Client: My target is an SmpA/OmlA domain-containing lipoprotein from the Telluria group: MMRKLTAILLAGALLTACGMPQIHHTQLTALDKGLAPPDVVARLKLEPSVIHNAQADGRTFEFYQYRMNNGMQTDQYLIVFEGAKLVYWGYLDELRKHPDKALAAAAGQVASAVLAVR

The starting binder is this nanobody: QVQLQESGGGLVQAGGSLRLSCAASGSIAGFQFLTWYRQAPGKQREWVATMRRNGKTLYASSVEGRFTLSRDNAKNTVYLQMNSLKPEDTAVYYCNLYKEGEQYWGQGTQVTVSS

Folding the sequences together gives this model.
Amino acid sequence: MMRKLTAILLAGALLTACGMPQIHHTQLTALDKGLAPPDVVARLKLEPSVIHNAQADGRTFEFYQYRMNNGMQTDQYLIVFEGAKLVYWGYLDELRKHPDKALAAAAGQVASAVLAVR
Amino acid sequence: QVQLQESGGGLVQAGGSLRLSCAASGSIAGFQFLTWYRQAPGKQREWVATMRRNGKTLYASSVEGRFTLSRDNAKNTVYLQMNSLKPEDTAVYYCNLYKEGEQYWGQGTQVTVSS
């Protein structure tokens, strides 16, 4: 007469509150301007949640969107490429006020899409 | 662990063409990035071209229009077609696979473009 112990597989029980991927603000020290996108992703060790494209003043920008944990709160964060080279990173509000007018305009164009990401 | 092996390098005259291959020992399906880098003597490693998961390709400005990145998933192989080669393209070329949060590197293949 065999007693079967039911092994409960705990694999796959995911809590959504713990599963949201994010970067930490201290990881920004690994970034250098001029990095290509795969180099940025490798250094951050996370793919962007969304990629946005915008054109302003004949210049094309690509925005990698991340959730950023700054030690106090989490918010949406943007890593910016032009010509496949890292040129800037910051929060949406900072980019929209950036002294480079084309970059600021491009950030304005993607603002609604950025804010729609949970 | 995935191992990468580059081949197809060699000596070519300026204006010529070469096709580099990068064979993987395991599946490249599900890659996040497939990338070629190059390094000339005494210089830092330089990004050349990348394919993202959605198939979009990106090229360094120095090679755009001359180099073409492609793949064959059935053969687990990445290709770099290099046309209109210049002496400035002389370097060791490295294949890189970024998959499941890990990077895999080949040992490199020498490309020498004579004037």

How does it sit?

Consultant: The structures are computed, as is every verdict on whether binding rises, falls or holds; nothing is measured. Numbering runs sequentially along each chain, without an antibody scheme.

The nanobody covers a short target helix. Its F33, T50 and Y98 share target P38, V41 and A42, while framework Y37 hydrogen-bonds to target D39 and framework W47 rests against target A36 and A84. In CDR2, R52 and K56 form salt bridges with target E62, and R53 forms one with target E47.

Client: Take R52V, R53T and L58Y in CDR2, with Q103H in CDR3. The arginines make those bridges, while L58 and Q103 graze target P37 and A42. Gain, loss or no change?

Consultant: A large predicted loss, with no dependable pose. Removing two salt bridges is a plausible cause, though the four replacements cannot be separated.

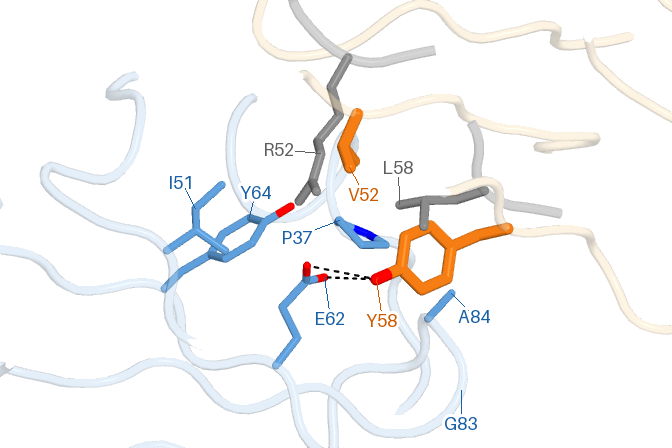
R52V and L58Y near target P37 and E62, with old side chains gray, new ones orange and target residues blue. These views use one predicted model apiece and draw its polar contacts as dashes; a bond that most other predictions lack is treated as absent in the text.

Client: Consider Q32L and T35Y in CDR1, plus Y98D and Q103E. Q32 hydrogen-bonds to target E47, Y98 covers target V41 and A42, and the others brush the helix. A weaker or stronger partner?

Consultant: Much weaker, the prediction suggests, and the model cannot place it reliably. An acid facing that nonpolar patch may contribute.

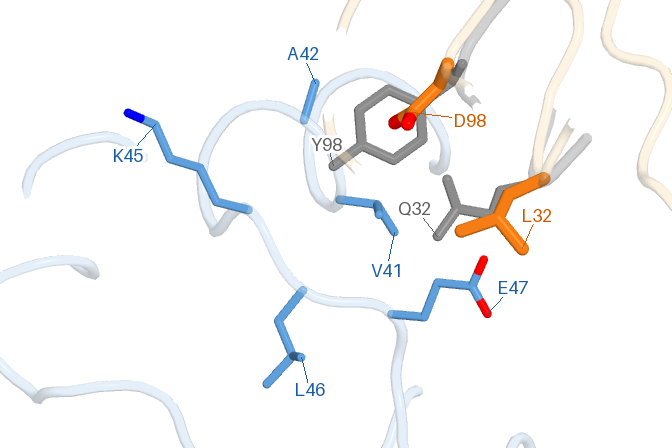
Y98D and Q32L laid onto the earlier pose, near target V41, A42 and E47.

Client: In CDR3, do Y98L, K99R, E100R and G101N bring about stronger binding? Of the old residues, only Y98 touches the target steadily.

Consultant: Yes, stronger binding is predicted, and this mutant becomes the parent for further changes. L98 still covers target V41 and A42, while N101 lies against target K45 and hydrogen-bonds to its backbone. Neither arginine makes lasting contact. The new bond may help, but no replacement is isolated.

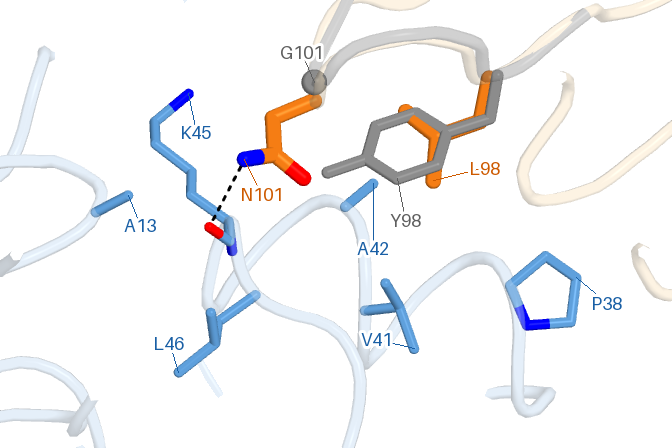
Y98L and G101N near target V41, A42 and K45, with the old binder laid onto the new pose.

Client: N101V alone replaces the asparagine bonded to target K45. Does it outperform the parent?

Consultant: No, it is predicted to underperform. Valine touches target K45 without the hydrogen bond, and L98 loses target A42. A branched, nonpolar side chain may fit poorly beside that backbone.

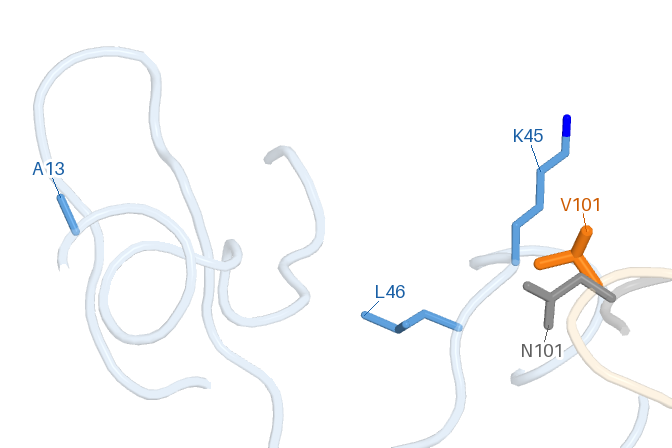
N101V beside target K45 and L46.

Client: R52 bridges to target E62, and L58 skims target P37. Gain, loss or no change from R52K with L58F?

Consultant: A large computed loss, leaving no credible pose. Lysine keeps the charge, so perhaps arginine's reach and forked tip matter, or the ring crowds position 58.

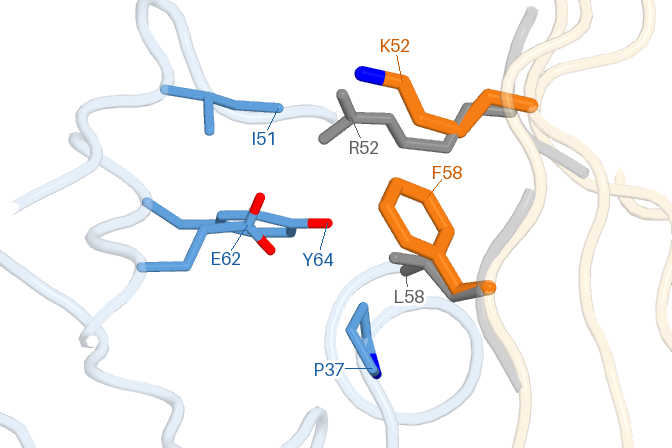
R52K and L58F laid onto the earlier pose, near target P37 and E62.

Client: What about T35I, R52Q, L98I and N101L? On the target, T35 grazes P38, R52 pairs with E62, L98 covers V41 and A42, and N101 bonds to K45. Weaker or stronger?

Consultant: Far weaker, by prediction. The nanobody sits differently, with I35 on target H25, Q52 bonded to target N70, and L101 against target K33, V87 and Y88. Losing polar anchors may release the original pose, and new contacts need not mean a better fit.

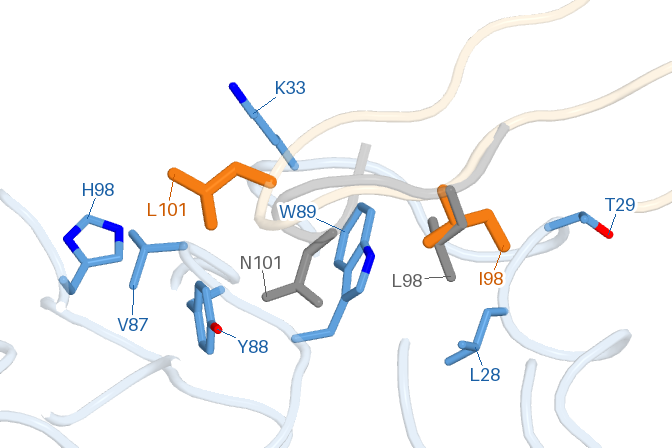
N101L and L98I near target K33, Y88 and W89, with the old binder laid onto the new pose.

Client: Do L34M, N54D, L98Y and R100G strengthen binding? Only L98 has steady contacts, with target V41 and A42.

Consultant: No, predicted binding roughly matches the parent, which stays. Y98 covers the same patch, and G100 brushes target E47. R52 gains target I51 and L58 gains target P37, while Q103 loses target A42. Position 98 seems to accept either leucine or tyrosine here.

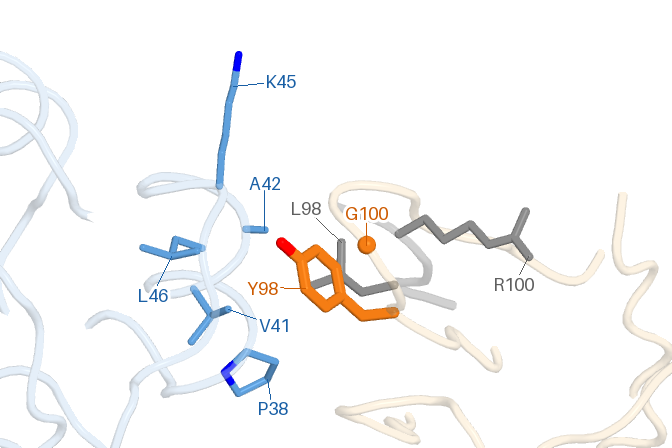
L98Y and R100G near target V41, A42 and K45.

Client: In CDR1, F33 nestles against target P37, P38 and V41. Does F33M outperform the parent?

Consultant: No, it falls far short in the prediction and finds no reliable pose. Methionine is also hydrophobic, so the flat, rigid ring probably matters; aromatic faces pack well against prolines.

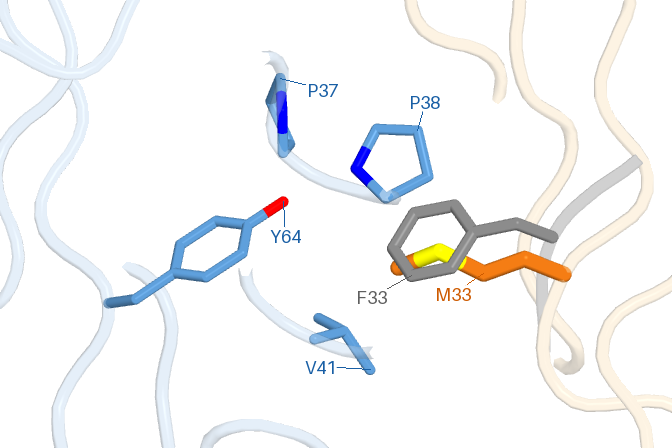
F33M beside target P37, P38, V41 and Y64.

Client: T50 in CDR2 rests on target P38, and N101 bonds to target K45. Gain, loss or no change from T50A with N101G?

Consultant: Essentially no predicted change, so the parent stays. Alanine still reaches target P38, while glycine makes no steady contact. R52 and L58 pick up target I51 and P37. The asparagine's bond appears dispensable, unless those other changes offset its loss.

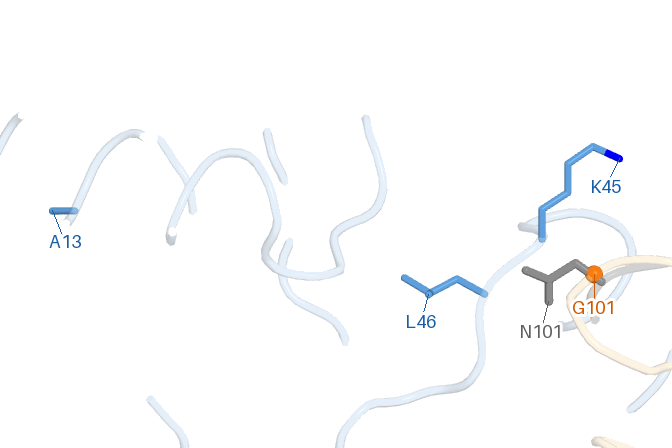
N101G near target K45 and L46.

Client: Is T50L, at that same contact with target P38, a weaker or stronger partner?

Consultant: Weaker, the model indicates. Leucine only skims target P37 and P38, although L98 gains target P38 and Q103 bonds to target D39. Since alanine seems tolerated, the space probably suits a small side chain.

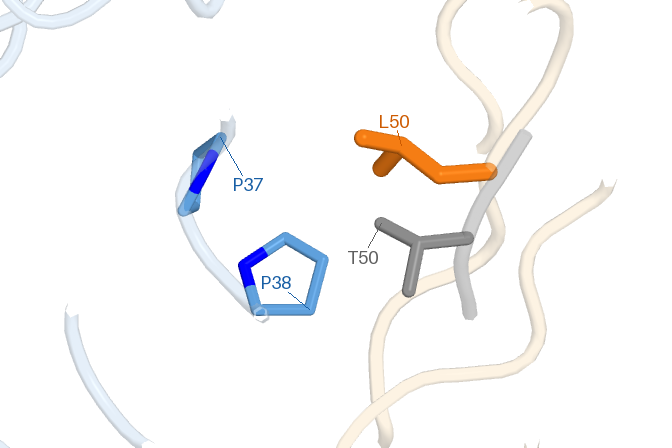
T50L beside target P37 and P38.

Client: Do L98R and N101I bring stronger binding? They replace the leucine on target V41 and A42 and the asparagine on target K45.

Consultant: No, predicted binding weakens. R98 keeps those neighbors, I101 hardly reaches target K45, and F33 trades target P38 for P48 and Y64. Either charge on a nonpolar patch or branching at position 101 could be responsible.

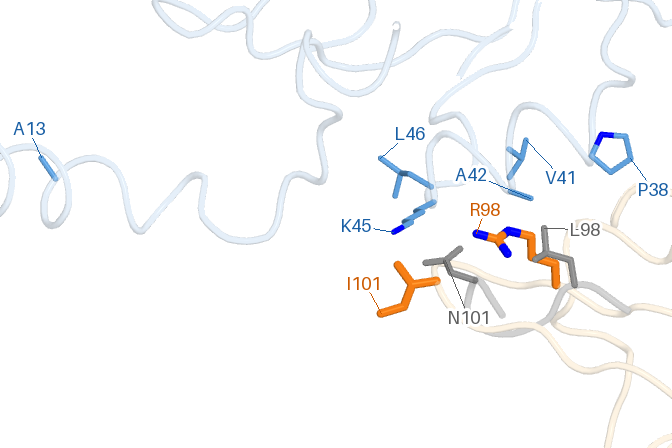
L98R and N101I near target V41, A42 and K45.

Client: N101Q lengthens the side chain bonded to target K45 by one carbon. Does it outperform the parent?

Consultant: No, it is expected to do worse. Glutamine loses the bond and only brushes target K45, while Q103 leaves target A42. With glycine apparently tolerated, awkward bulk is a likelier explanation than the missing bond alone.

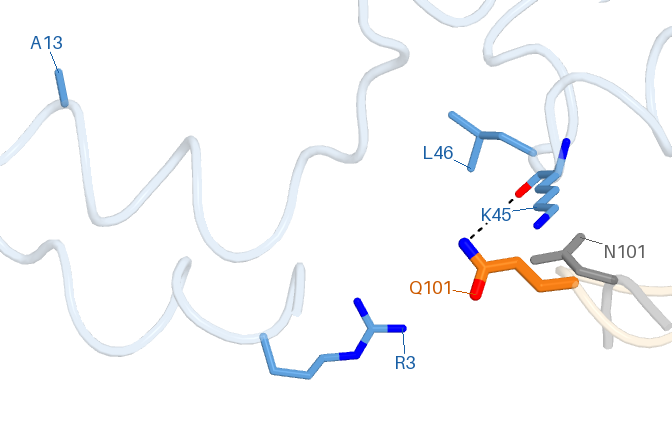
N101Q near target K45 and L46.

Client: R53 bridges to target E47, and L58 lightly touches target P37. Gain, loss or no change from R53K with L58I?

Consultant: A large modelled loss. I58 settles against target P37, but K53 scarcely reaches target E47. The lost salt bridge is the likelier cause, although isoleucine may share the blame.

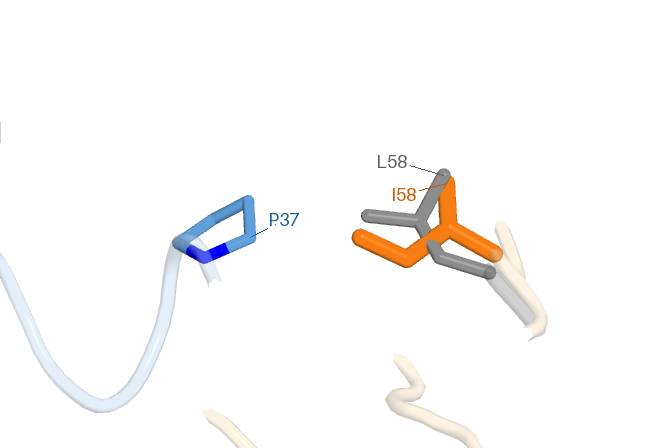
L58I beside target P37.

Client: Take Q32L, R52A, T57I and Q103E. In the parent, Q32 touches target E47, R52 pairs with target E62, Q103 meets target A42, and T57 has no steady partner. Weaker or stronger?

Consultant: Much weaker, as computed. L32 adds target V41 and E103 keeps target A42, but A52 loses contact and N101 loses its bond to target K45. I suspect the missing bridge to target E62.

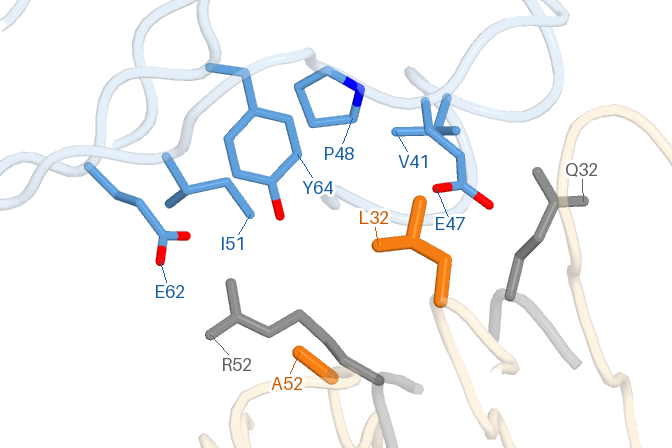
Q32L and R52A near target V41, E47 and E62.

Client: Do just Q32L and T57I bring stronger binding? Again, Q32 lies against target E47, and T57 in CDR2 lacks a steady contact.

Consultant: Yes, predicted binding strengthens, and this becomes the parent. L32 spans target V41 and E47, while I57 stays off the interface. F33, R52 and L58 gain target Y64, I51 and P37 respectively, though N101 leaves target K45 and Q103 leaves target A42. Leucine plausibly extends the nonpolar patch. The comparison also implicates R52A, Q103E or both in the previous loss.

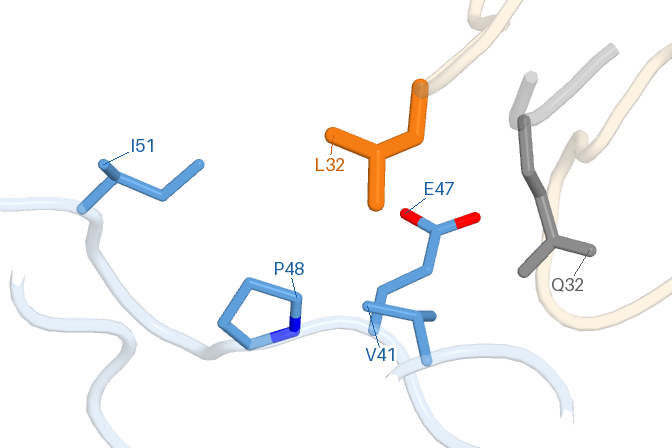
Q32L beside target V41 and E47.

Client: F33 now touches target P37, P38, V41 and Y64, and T50 touches target P38. Does F33M with T50Q outperform this parent?

Consultant: No, it is predicted to underperform badly, without a trustworthy pose. F33M was already damaging alone, so losing the ring could suffice; glutamine's share is unknown.

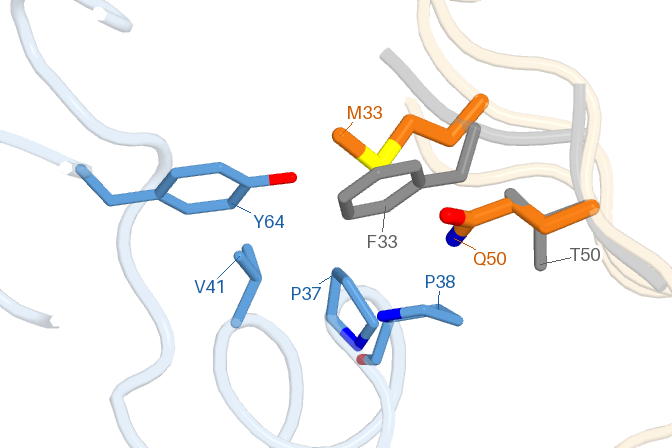
F33M and T50Q laid onto the earlier pose, near target P37, P38 and V41.

Client: Consider L32Q, L98Y, R99K and N101D. In this parent, both leucines touch target V41 and E47, and R99 grazes that glutamate. N101 rests on target L46 and shares hydrogen bonds with target E47 that involve both backbones. Gain, loss or no change?

Consultant: A predicted loss. Q32 bonds to target E47 and Y98 covers target V41 and A42, but K99 and D101 make no lasting contact. R100 loses its backbone bond to target E47, and F33 loses target Y64. Reduced nonpolar packing may contribute, as may repulsion between D101 and target E47.

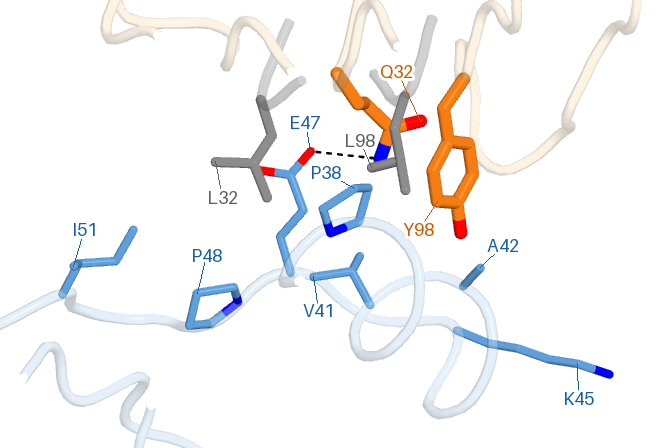
L98Y and L32Q near target V41, A42 and E47.

Client: What of L32Y, T50W, L98F and R100Y? The leucines cover target V41 and E47, T50 meets target P38, and R100's backbone bonds to target E47. A weaker or stronger partner?

Consultant: Far weaker in the prediction, with no convincing placement. The added rings probably overcrowd the interface, especially at position 50, where even leucine is unfavorable.

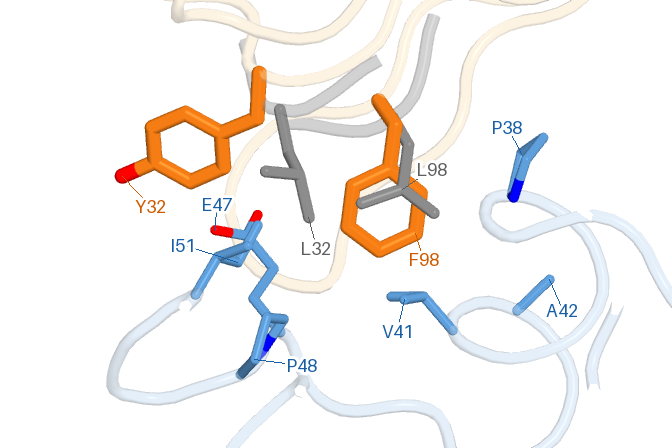
L98F and L32Y laid onto the earlier pose, near target V41 and E47.

Client: N54 in CDR2 has no steady target contact. Does N54D alone bring about stronger binding?

Consultant: Yes, stronger binding is predicted, and the replacement is kept. D54 makes no steady contact either, but R52 gains a hydrogen bond to target Y64. Aspartate might help position the loop, though direct contacts cannot explain the gain. It also appeared in an earlier, neutral combination, so context may matter.

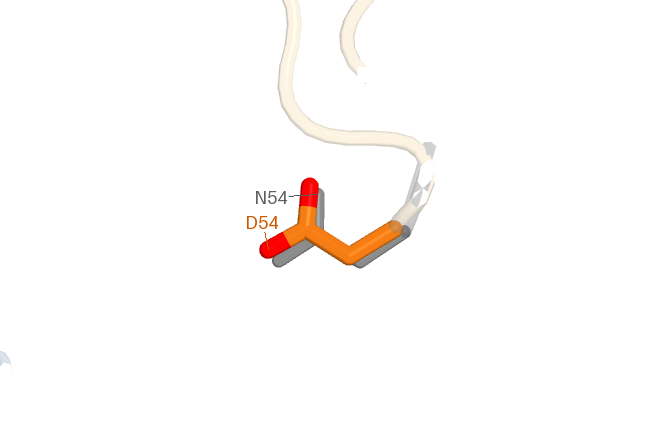
N54D, with no target residue close enough to be drawn.

Client: Which design is best overall?

Consultant: That mutant, which is predicted to bind far better than the start. It carries Q32L, N54D, T57I, Y98L, K99R, E100R and G101N, and its interface is modelled with confidence: QVQLQESGGGLVQAGGSLRLSCAASGSIAGFLFLTWYRQAPGKQREWVATMRRDGKILYASSVEGRFTLSRDNAKNTVYLQMNSLKPEDTAVYYCNLLRRNEQYWGQGTQVTVSS

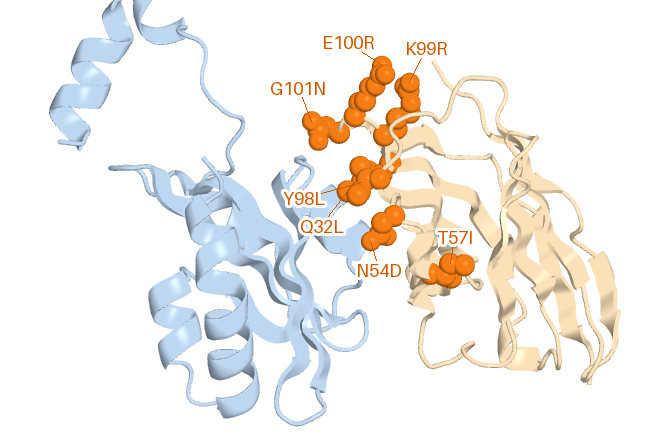
The whole final complex, with the target pale blue, the binder pale orange and side chains that differ from the start as orange spheres.

Client: So what does this target want from a binder?

Consultant: The predictions favor nonpolar cover over the target helix at P37, P38, V41 and A42. On the binder, that means an aromatic ring at 33, leucine at 32, leucine or perhaps tyrosine at 98, and something small at 50, with Y37, W47 and L58 alongside. Around that patch, they favor R52 and K56 facing target E62, R53 facing target E47, and aspartate at 54. Asparagine suits position 101, where CDR3 forms backbone hydrogen bonds with target E47.

They disfavor losing the ring at 33, enlarging 50, and putting valine or glutamine at 101. Evidence from combined replacements also argues against charge at 98 and against exchanging the arginines at 52 and 53, even for lysine.